# Mutating a nanobody against a PqqD family protein

The target was a PqqD family protein from Paenarthrobacter ilicis, possibly just one domain of it. The site spanned an N-terminal loop, a glycine-rich turn leading into a helix, and two further helices joined by a hydrophobic loop.

Target sequence: MKQFWYKAPAIAEAPGRGETRVALLNLQGGSPLVLLGSGAVIWDLIDGSKTQADLFHELSALFPGVEPQAMEEHLGNFLGELSRHRLAVAKPAPAASRDAT

Starting nanobody (VHH, 118 residues): QVQLQESGGGLVQAGGSLRLSCAASAALSSFNGMGWYRQAPGKERAAAAAAFSDGVTFAADSVKGRFTISRDNAKNTVYLQMNSLKPEDTAVYYCAAIRYRGTITRYWGQGTQVTVSS

In silico complex, binder last:
């Protein structure tokens, strides 16, 4: 079953200095996290419609052809970090109703 | 208006070294990442090395271990240290910067020629 990445509910976001930073805090508990660089891009890409593979393709398009395995590992580690801060979660897509067919 | 200015290109013998510089007209923290692309004669422009502003760096397999990207935030400058140069490294090298705000905006320098003679 494919897993799609969602931002957690009730997150406070504030733009950081330099306009490519974002400060995040889960208002229901968690540690604050400041994102920059690739992390800020990944955060902006998370919208409930993308698997990890989809996120990888979008991230790798920034600098095509450089170390795709290392970039994929970086993305996976970063998504785990977001999950540990209770900022993002992977879930399966809602099941389509079979009765509608 | 973002301007990127490369310098440091030139002619070098195989096995030699060069350091390219890219001075940006904006703070490096205003970009999500910066990198170096290169275009050899008759080929498409391809990324050689990249540095995201969170400190993560990547390099193309063909240059890994030989090219090192680094940053000097105080000087708004990104460097490409190129060691153990080979004739196939001959190309025009372009500095690039990216900003991502829902879409990617890329900024390009004018390019600097690197020629590696055998």
């Amino acid at each position: 079953m494919k897993q799609f990445w969602y931002k957690a509910p009730a997150i406070a976001e504030a733009p950081g200095r330099g306009e490519t930073r974002v400060a995040l805090l889960n208002l229901q508990g968690g540690s604050p996290l400041v994102l920059l660089g690739s992390g800020a891009v990944i955060w902006d890409l998370i919208d409930g419609s993308k698997t990890q593979a989809d996120l990888f393709h979008e991230l790798s398009a920034l600098f095509p052809g450089v170390e795709p395995q290392a970039m994929e590992e970086h993305l996976g580690n970063f998504l785990g970090e977001l999950s540990r801060h209770r900022l993002a979660v992977a879930k399966p897509a809602p099941a389509a109703s079979r009765d509608a067919t | 208006q973002v301007q990127l200015q490369e310098s440091g290109g030139g002619l070098v013998q195989a096995g030699g070294s060069l350091r390219l510089s890219c001075a940006a007209s904006a703070a490096l923290s205003s970009f999500n990442g910066m990198g170096w692309y290169r275009q050899a004669p008759g080929k498409e422009r391809a990324a050689a090395a990249a540095a995201f502003s969170d400190g993560v760096t990547f390099a193309a397999d063909s240059v890994k271990g030989r090219f090192t990207i680094s940053r000097d935030n105080a000087k708004n400058t990104v460097y490409l240290q190129m060691n153990s140069l080979k004739p196939e490294d001959t190309a025009v090298y372009y500095c690039a910067a990216i900003r991502y705000r829902g879409t990617i905006t890329r900024y390009w320098g004018q390019g600097t020629q690197v020629t590696v003679s055998s």

Nothing was assayed, so all structures and binding effects here are model predictions. Numbering runs sequentially along each chain and follows no antibody scheme. Every mutation was in the binder, and each variant was made from and compared with the parent, meaning the best design up to that point.

## Contacts with the target's backbone

R106K changed a CDR3 arginine that hydrogen-bonded to the backbone of target A61 and L62. In this variant, the binder's predicted hold on the target was weaker, and the model could not place it reliably. Lysine keeps the charge, so arginine's reach and forked hydrogen-bonding group may have been what mattered.

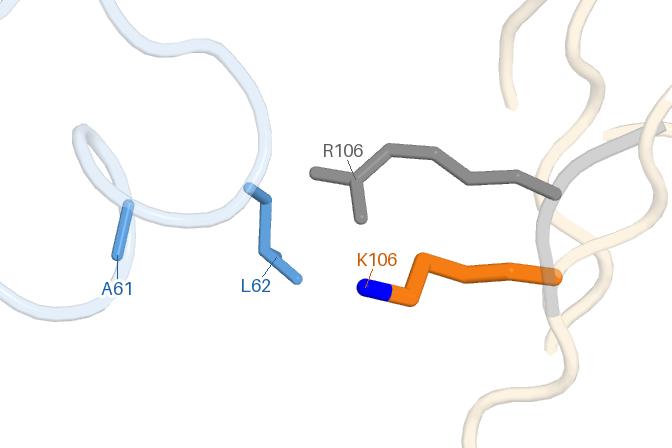
R106K beside target A61 and L62, with the old side chain gray, the new one orange and target residues blue. The close-ups each come from a single predicted structure, whose polar contacts are dashed; the description keeps to bonds found in a majority of the models.

D54M replaced a CDR2 aspartate that lay against target L36, G37 and S38, hydrogen-bonding to the S38 side chain and the backbone of S38 and G39. Against the parent, it lost heavily on predicted affinity, with no dependable pose. Target S38 and G39 begin a helix, where exposed backbone NH groups welcome a carboxylate. Methionine probably left them unsatisfied.

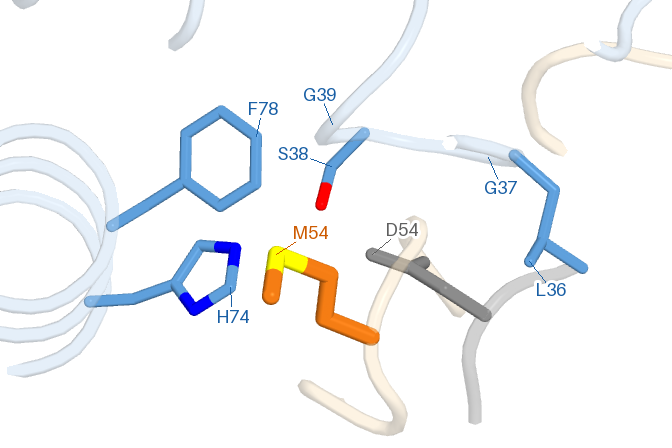
D54M overlaid on the parent's pose, near target L36, G37, S38 and G39.

N32D, Y100W, R101I and I104V came together. Binder N32 had touched target T20, G37 and V41, with a hydrogen bond to the G37 backbone. Y100 had covered target V41, D44 and L45, R101 had formed a salt bridge with target E19, and I104 had met target L62. Under these mutations, predicted affinity went down sharply, and the pose was uncertain. Removing a positive charge and adding a negative one may have suited this acidic surface poorly, but no mutation was isolated.

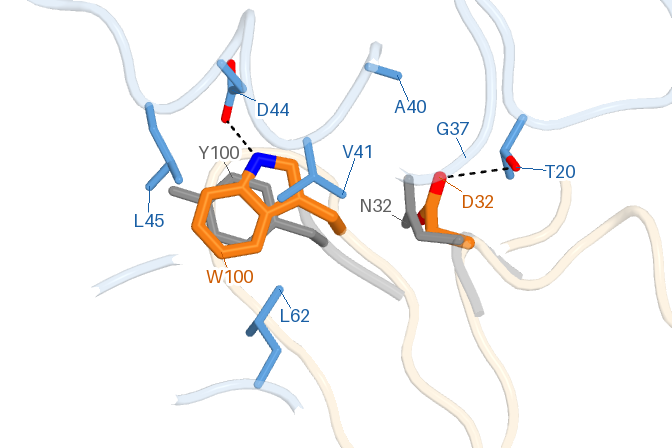
Y100W and N32D near target T20, G37, V41, D44 and L45.

## The hydrophobic patch and its neighbors

G33A added a methyl group to a CDR1 position that had only grazed target F63. Once it was introduced, the nanobody became a tighter binder in the model. A33 now packed against that ring, and binder F52 reached target L59, although binder I98 lost target L62. The methyl likely filled a small gap and may also have stiffened the loop. This variant became the parent.

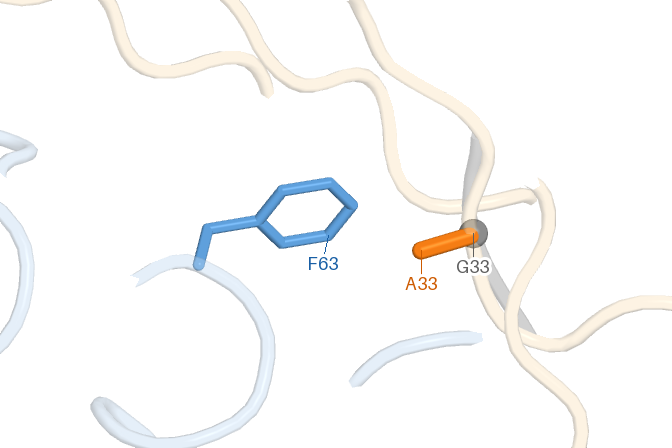
G33A next to target F63.

F52T altered the CDR2 phenylalanine that rested on target G37, S38, L59, L62 and F63. The takeaway was that predicted binding deteriorated badly, and no convincing complex emerged. Threonine was presumably too small and polar to replace a ring spanning both the turn and the hydrophobic patch.

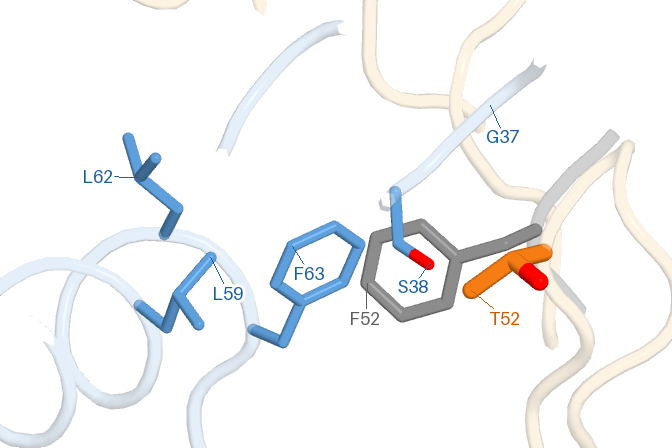
F52T with target G37, S38, L59, L62 and F63.

The next variant combined N32K, F52S, D54L and F58N. Binder N32 and D54 had hydrogen-bonded to the target's G37–G39 stretch, F52 had covered the patch around target L62, and F58 had lain across target V66, A70, M71 and H74. With these engineered in, the target was predicted to find the binder a far looser partner, of uncertain placement. Losing F52 or D54 had already been costly alone, so the result said little about the other positions.

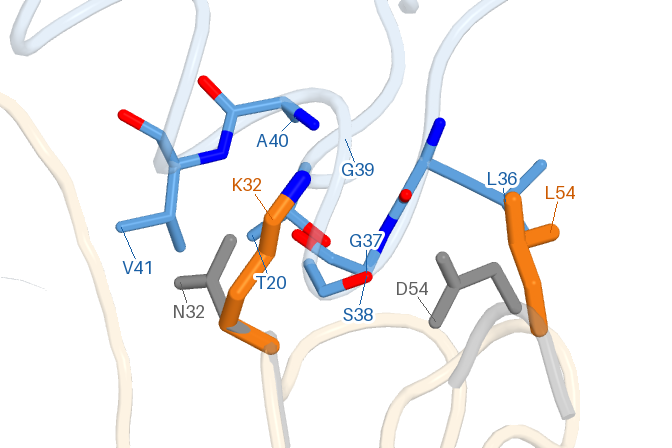
D54L and N32K superimposed on the parent's pose, near target T20 and L36 through V41.

V56F enlarged a CDR2 valine that leaned on target H74. The binder's modelled hold on the target was weaker. F56 still met the histidine, and binder Y100 gained a hydrogen bond to target D44. However, binder Y37 lost its bond to the target L62 backbone, and binder A47 and F52 lost target F63 and L59, respectively. The extra bulk seems to have shifted the binder on the hydrophobic patch.

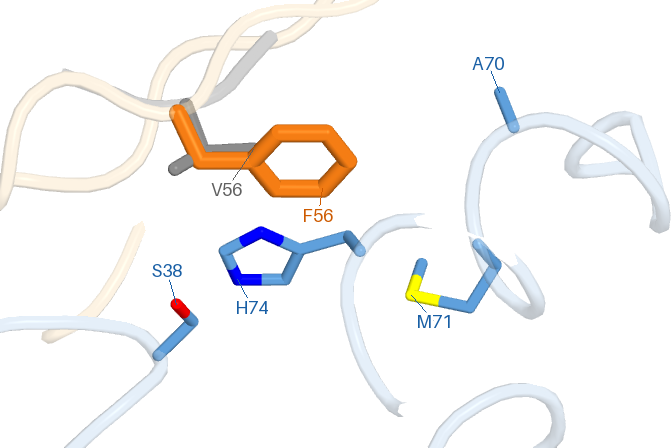
V56F near target S38, A70, M71 and H74.

## Along the target's helices

I104E put a charge on a CDR3 position that contacted target L62. Against the parent, it won on predicted affinity and was carried forward. E104 still lay on the leucine, presumably through its methylene groups, and binder I98 regained contact there too. Meanwhile, binder F58 lost target H74, and R106 lost its bond to target A61. No new salt bridge appeared, and these contacts did not clearly explain the gain.

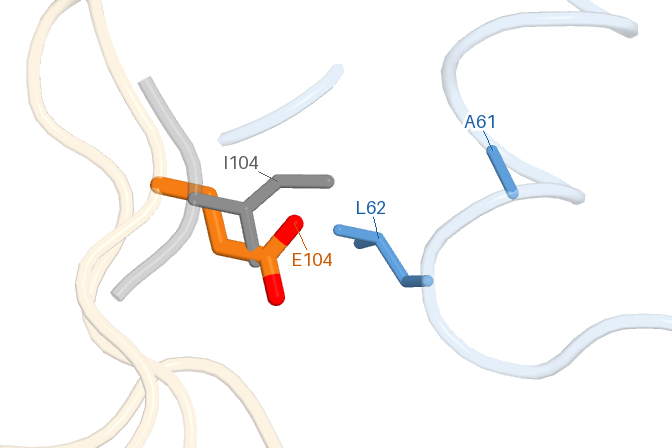
I104E alongside target A61 and L62.

G35V, S53G, Y100D and E104D followed as a set. Binder G35 had brushed target F63, S53 had hydrogen-bonded to the target G37 backbone, Y100 had covered target V41, D44 and L45, and E104 had met target L62. Under this set, computed affinity fell steeply, with no trustworthy pose. Swapping a ring for a carboxylate beside target D44 was one plausible cause among several.

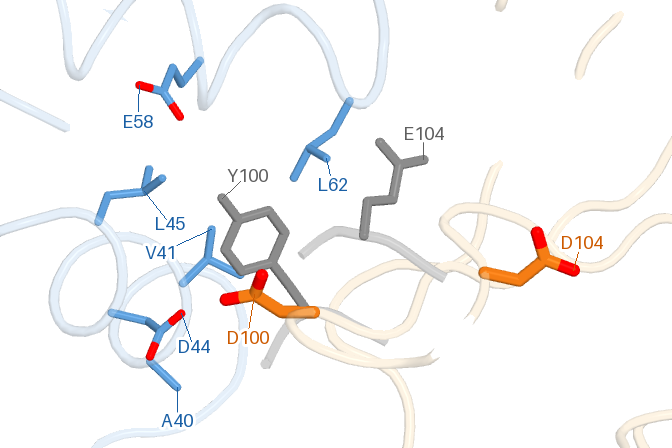
Y100D and E104D laid onto the parent's pose, near target V41, D44, L45, E58 and L62.

V56A trimmed the valine that sat against target H74. Once it was introduced, the nanobody became a much weaker predicted binder. A56 hardly reached the histidine, though binder F58 picked that contact up again. With phenylalanine also disfavored, position 56 appeared to need a medium-sized side chain.

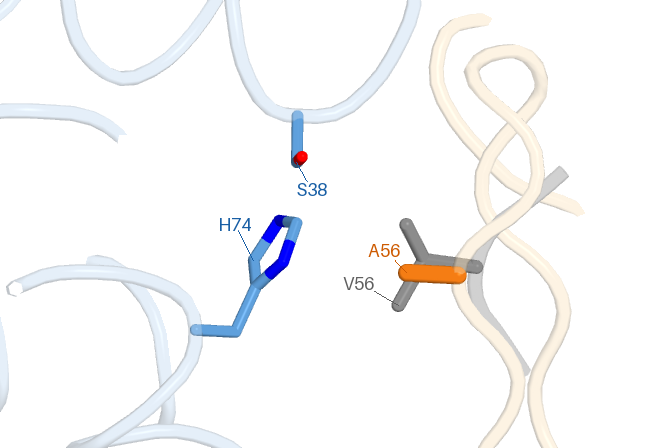
V56A near target S38 and H74.

Another variant carried S29D, F31D, Y100W and E104D. The backbone of binder S29 had hydrogen-bonded to target T20, which F31 only skimmed, while Y100 and E104 had rested on the helices bearing target V41 and L62. The upshot was that predicted binding deteriorated greatly, and the model settled on no clear arrangement. Extra acidic residues near target E19 may have been repelled, though the CDR3 mutations could equally have contributed.

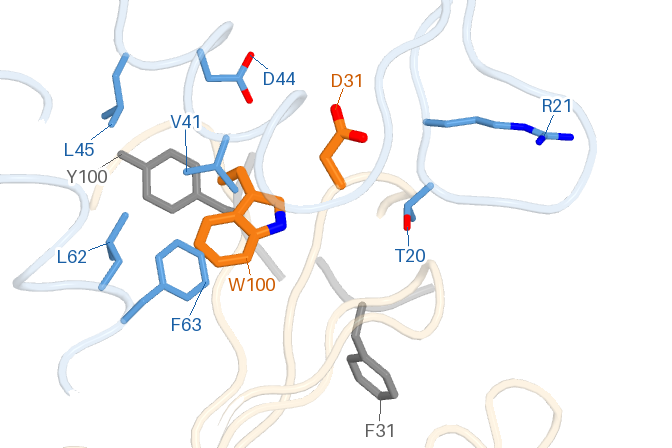
Y100W and F31D with target T20, R21, V41, D44 and L45.

S30T, M34I, F58P and E104T were tested together. Binder S30 and M34 had made marginal contact with target T20 and F63, respectively. F58 had spread over target V66, E67, A70 and M71, and E104 had touched target L62. With this combination, the target was expected to find the binder a much looser partner.

T30 and T104 kept their predecessors' contacts, I34 had no steady one, and P58 retained only target V66 and M71. Binder F52 gained target M71, but I98 lost target L62, A59 lost a backbone hydrogen bond to target E67, and binder D61 came close to that like-charged glutamate. Proline may have distorted this CDR2 strand, although it was never tested alone.

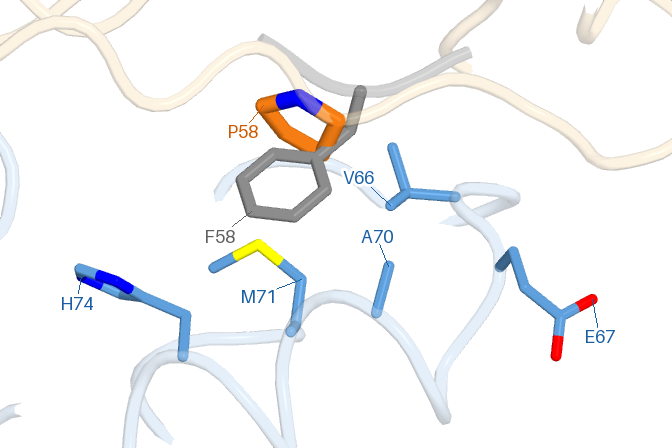
F58P against target V66, E67, A70, M71 and H74.

## The glycine turn and the N-terminal loop

D54F placed a ring where the aspartate had hydrogen-bonded to target S38 and G39. The binder's predicted hold was far weaker, and its position could not be assigned with confidence. As with methionine, hydrophobic bulk was apparently no substitute for polar bonds at the start of the helix.

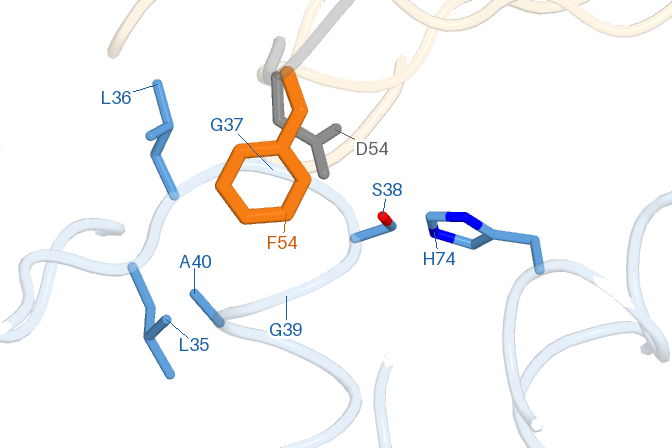
D54F overlaid on the parent's pose, near target L36, G37, S38 and G39.

N32S, G35R, F52W and D54E made up the next variant. Binder N32 and D54 had bonded to the target's G37–G39 backbone, G35 had grazed target F63, and F52 had touched target S38, L59, L62 and F63. Against the parent, it lost by a wide margin on predicted affinity and gave no reliable pose. Three side chains grew in a close-fitting region, so crowding was a reasonable guess.

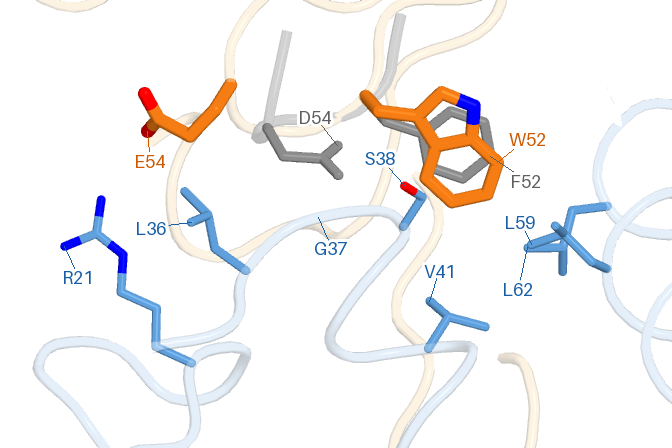
F52W and D54E near target L36, G37, S38, L59 and L62.

S30F, I98V, T103G and T105I spanned CDR1 and CDR3. Binder S30 had skimmed target T20, I98 had packed against target L62 and F63, and neither threonine had a persistent contact. Under these mutations, predicted affinity went up, and the variant became the parent.

F30 now lay on target G18, V98 kept the isoleucine's partners, G103 lightly touched target D44, and I105 had no steady contact. Binder S29 gained a backbone-to-backbone hydrogen bond with target T20, while F52 and R101 lost their packing against target F63 and E19, respectively. A closer fit between CDR1 and the N-terminal loop may have helped, but the gain belonged to the whole set.

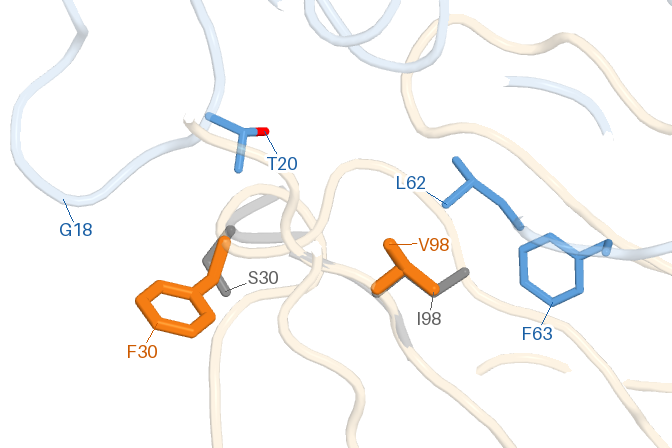
I98V and S30F with target G18, T20, L62 and F63.

N32Y enlarged the asparagine that sat among target T20, G37 and V41 and bonded to the G37 backbone. With it introduced, the nanobody became a far weaker binder in the model. Y32 touched target T20, A40 and V41 but lacked that hydrogen bond. Binder F52 gained target G37, whereas D54 lost its bond to target G39, R99 lost target T20, and Y100 lost target V41. The ring probably wedged its neighbors out of place.

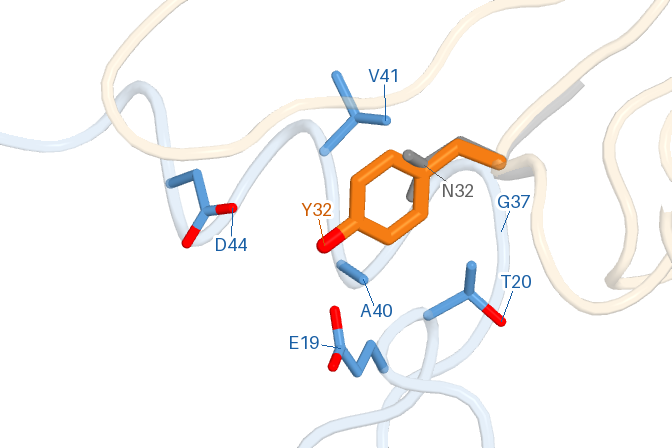
N32Y among target T20, G37, A40 and V41.

## The rim of the site

F30S, S53F, F58Y and Y100G were combined. Binder F30 had rested on target G18, S53 had bonded to target G37, F58 had covered target V66, E67, A70 and M71, and Y100 had touched target V41, D44, L45 and L62. The takeaway was a large deterioration in predicted binding, with no well-defined complex. Removing the rings at 30 and 100 likely cost packing, though the other mutations could have added to the loss.

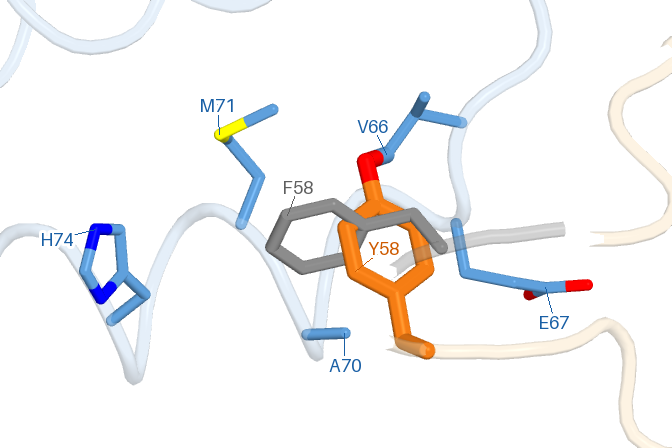
F58Y near target V66, E67, A70, M71 and H74.

R106G removed the side chain that hydrogen-bonded to the backbone of target L62. The target was predicted to find this binder a far looser partner, and the pose was again doubtful. Together with the lysine result, this suggested that arginine's particular geometry served the carbonyls at the end of that helix.

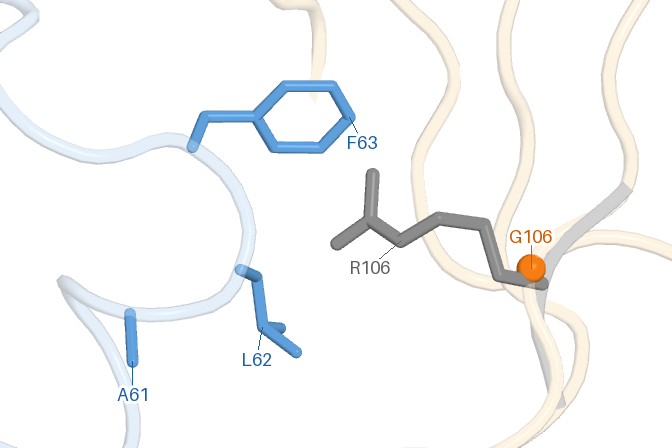
R106G superimposed on the parent's pose, beside target A61, L62 and F63.

S29K, D54Y, F58S and R106K came as a group. Binder S29 had contacted target E19 and bonded to T20, D54 had engaged target S38 and G39, F58 had covered the surface around target M71, and R106 had bonded to target L62. The binder's computed hold was much weaker, with no credible placement. This agreed with the single mutations at 54 and 106, without apportioning the loss.

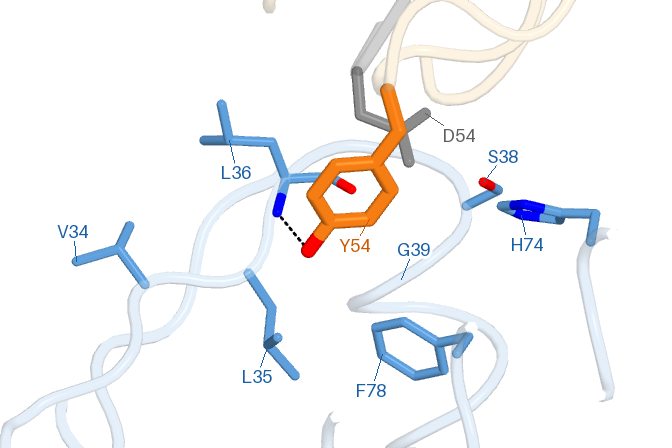
D54Y near target L36, S38, G39 and H74.

## What this target wants

The best design overall carried S30F, G33A, I98V, T103G, I104E and T105I. Its predicted binding was far better than the start's, and its interface was modelled with confidence.

Final sequence: QVQLQESGGGLVQAGGSLRLSCAASAALSFFNAMGWYRQAPGKERAAAAAAFSDGVTFAADSVKGRFTISRDNAKNTVYLQMNSLKPEDTAVYYCAAVRYRGGEIRYWGQGTQVTVSS

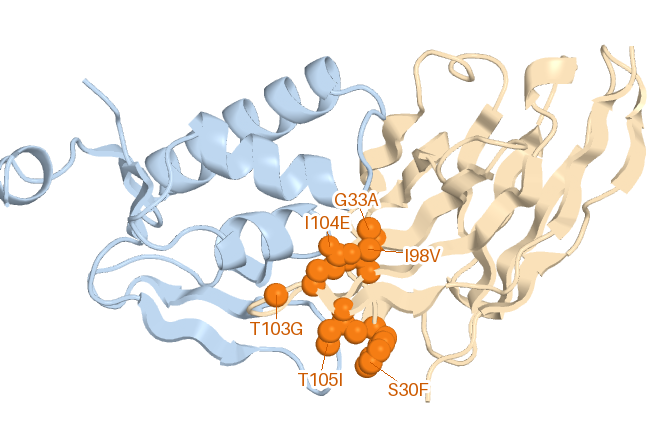
The final complex, with the target pale blue, the binder pale orange and side chains that differ from the start as orange spheres.

The predictions favored close hydrophobic packing around target L59, L62 and F63, supplied by binder F52, a small A33, an aliphatic residue at 98, and framework Y37 and A47. They also favored polar groups matched to the target's backbone: D54 at the S38–G39 helix start, N32 at G37, and R106 at L62. Against target H74, binder position 56 did best with valine.

Binder F58 and Y100 covered broad helical surfaces, and F30 reached the N-terminal loop. Keeping rings there looked sensible, although those positions changed only in combinations. Position 104 accepted glutamate while still touching target L62.

The mutations to avoid, on these predictions, were hydrophobic replacements for D54, a small polar residue at 52, a bulky ring at 32 or 56, alanine at 56, and shortening of R106, even to lysine.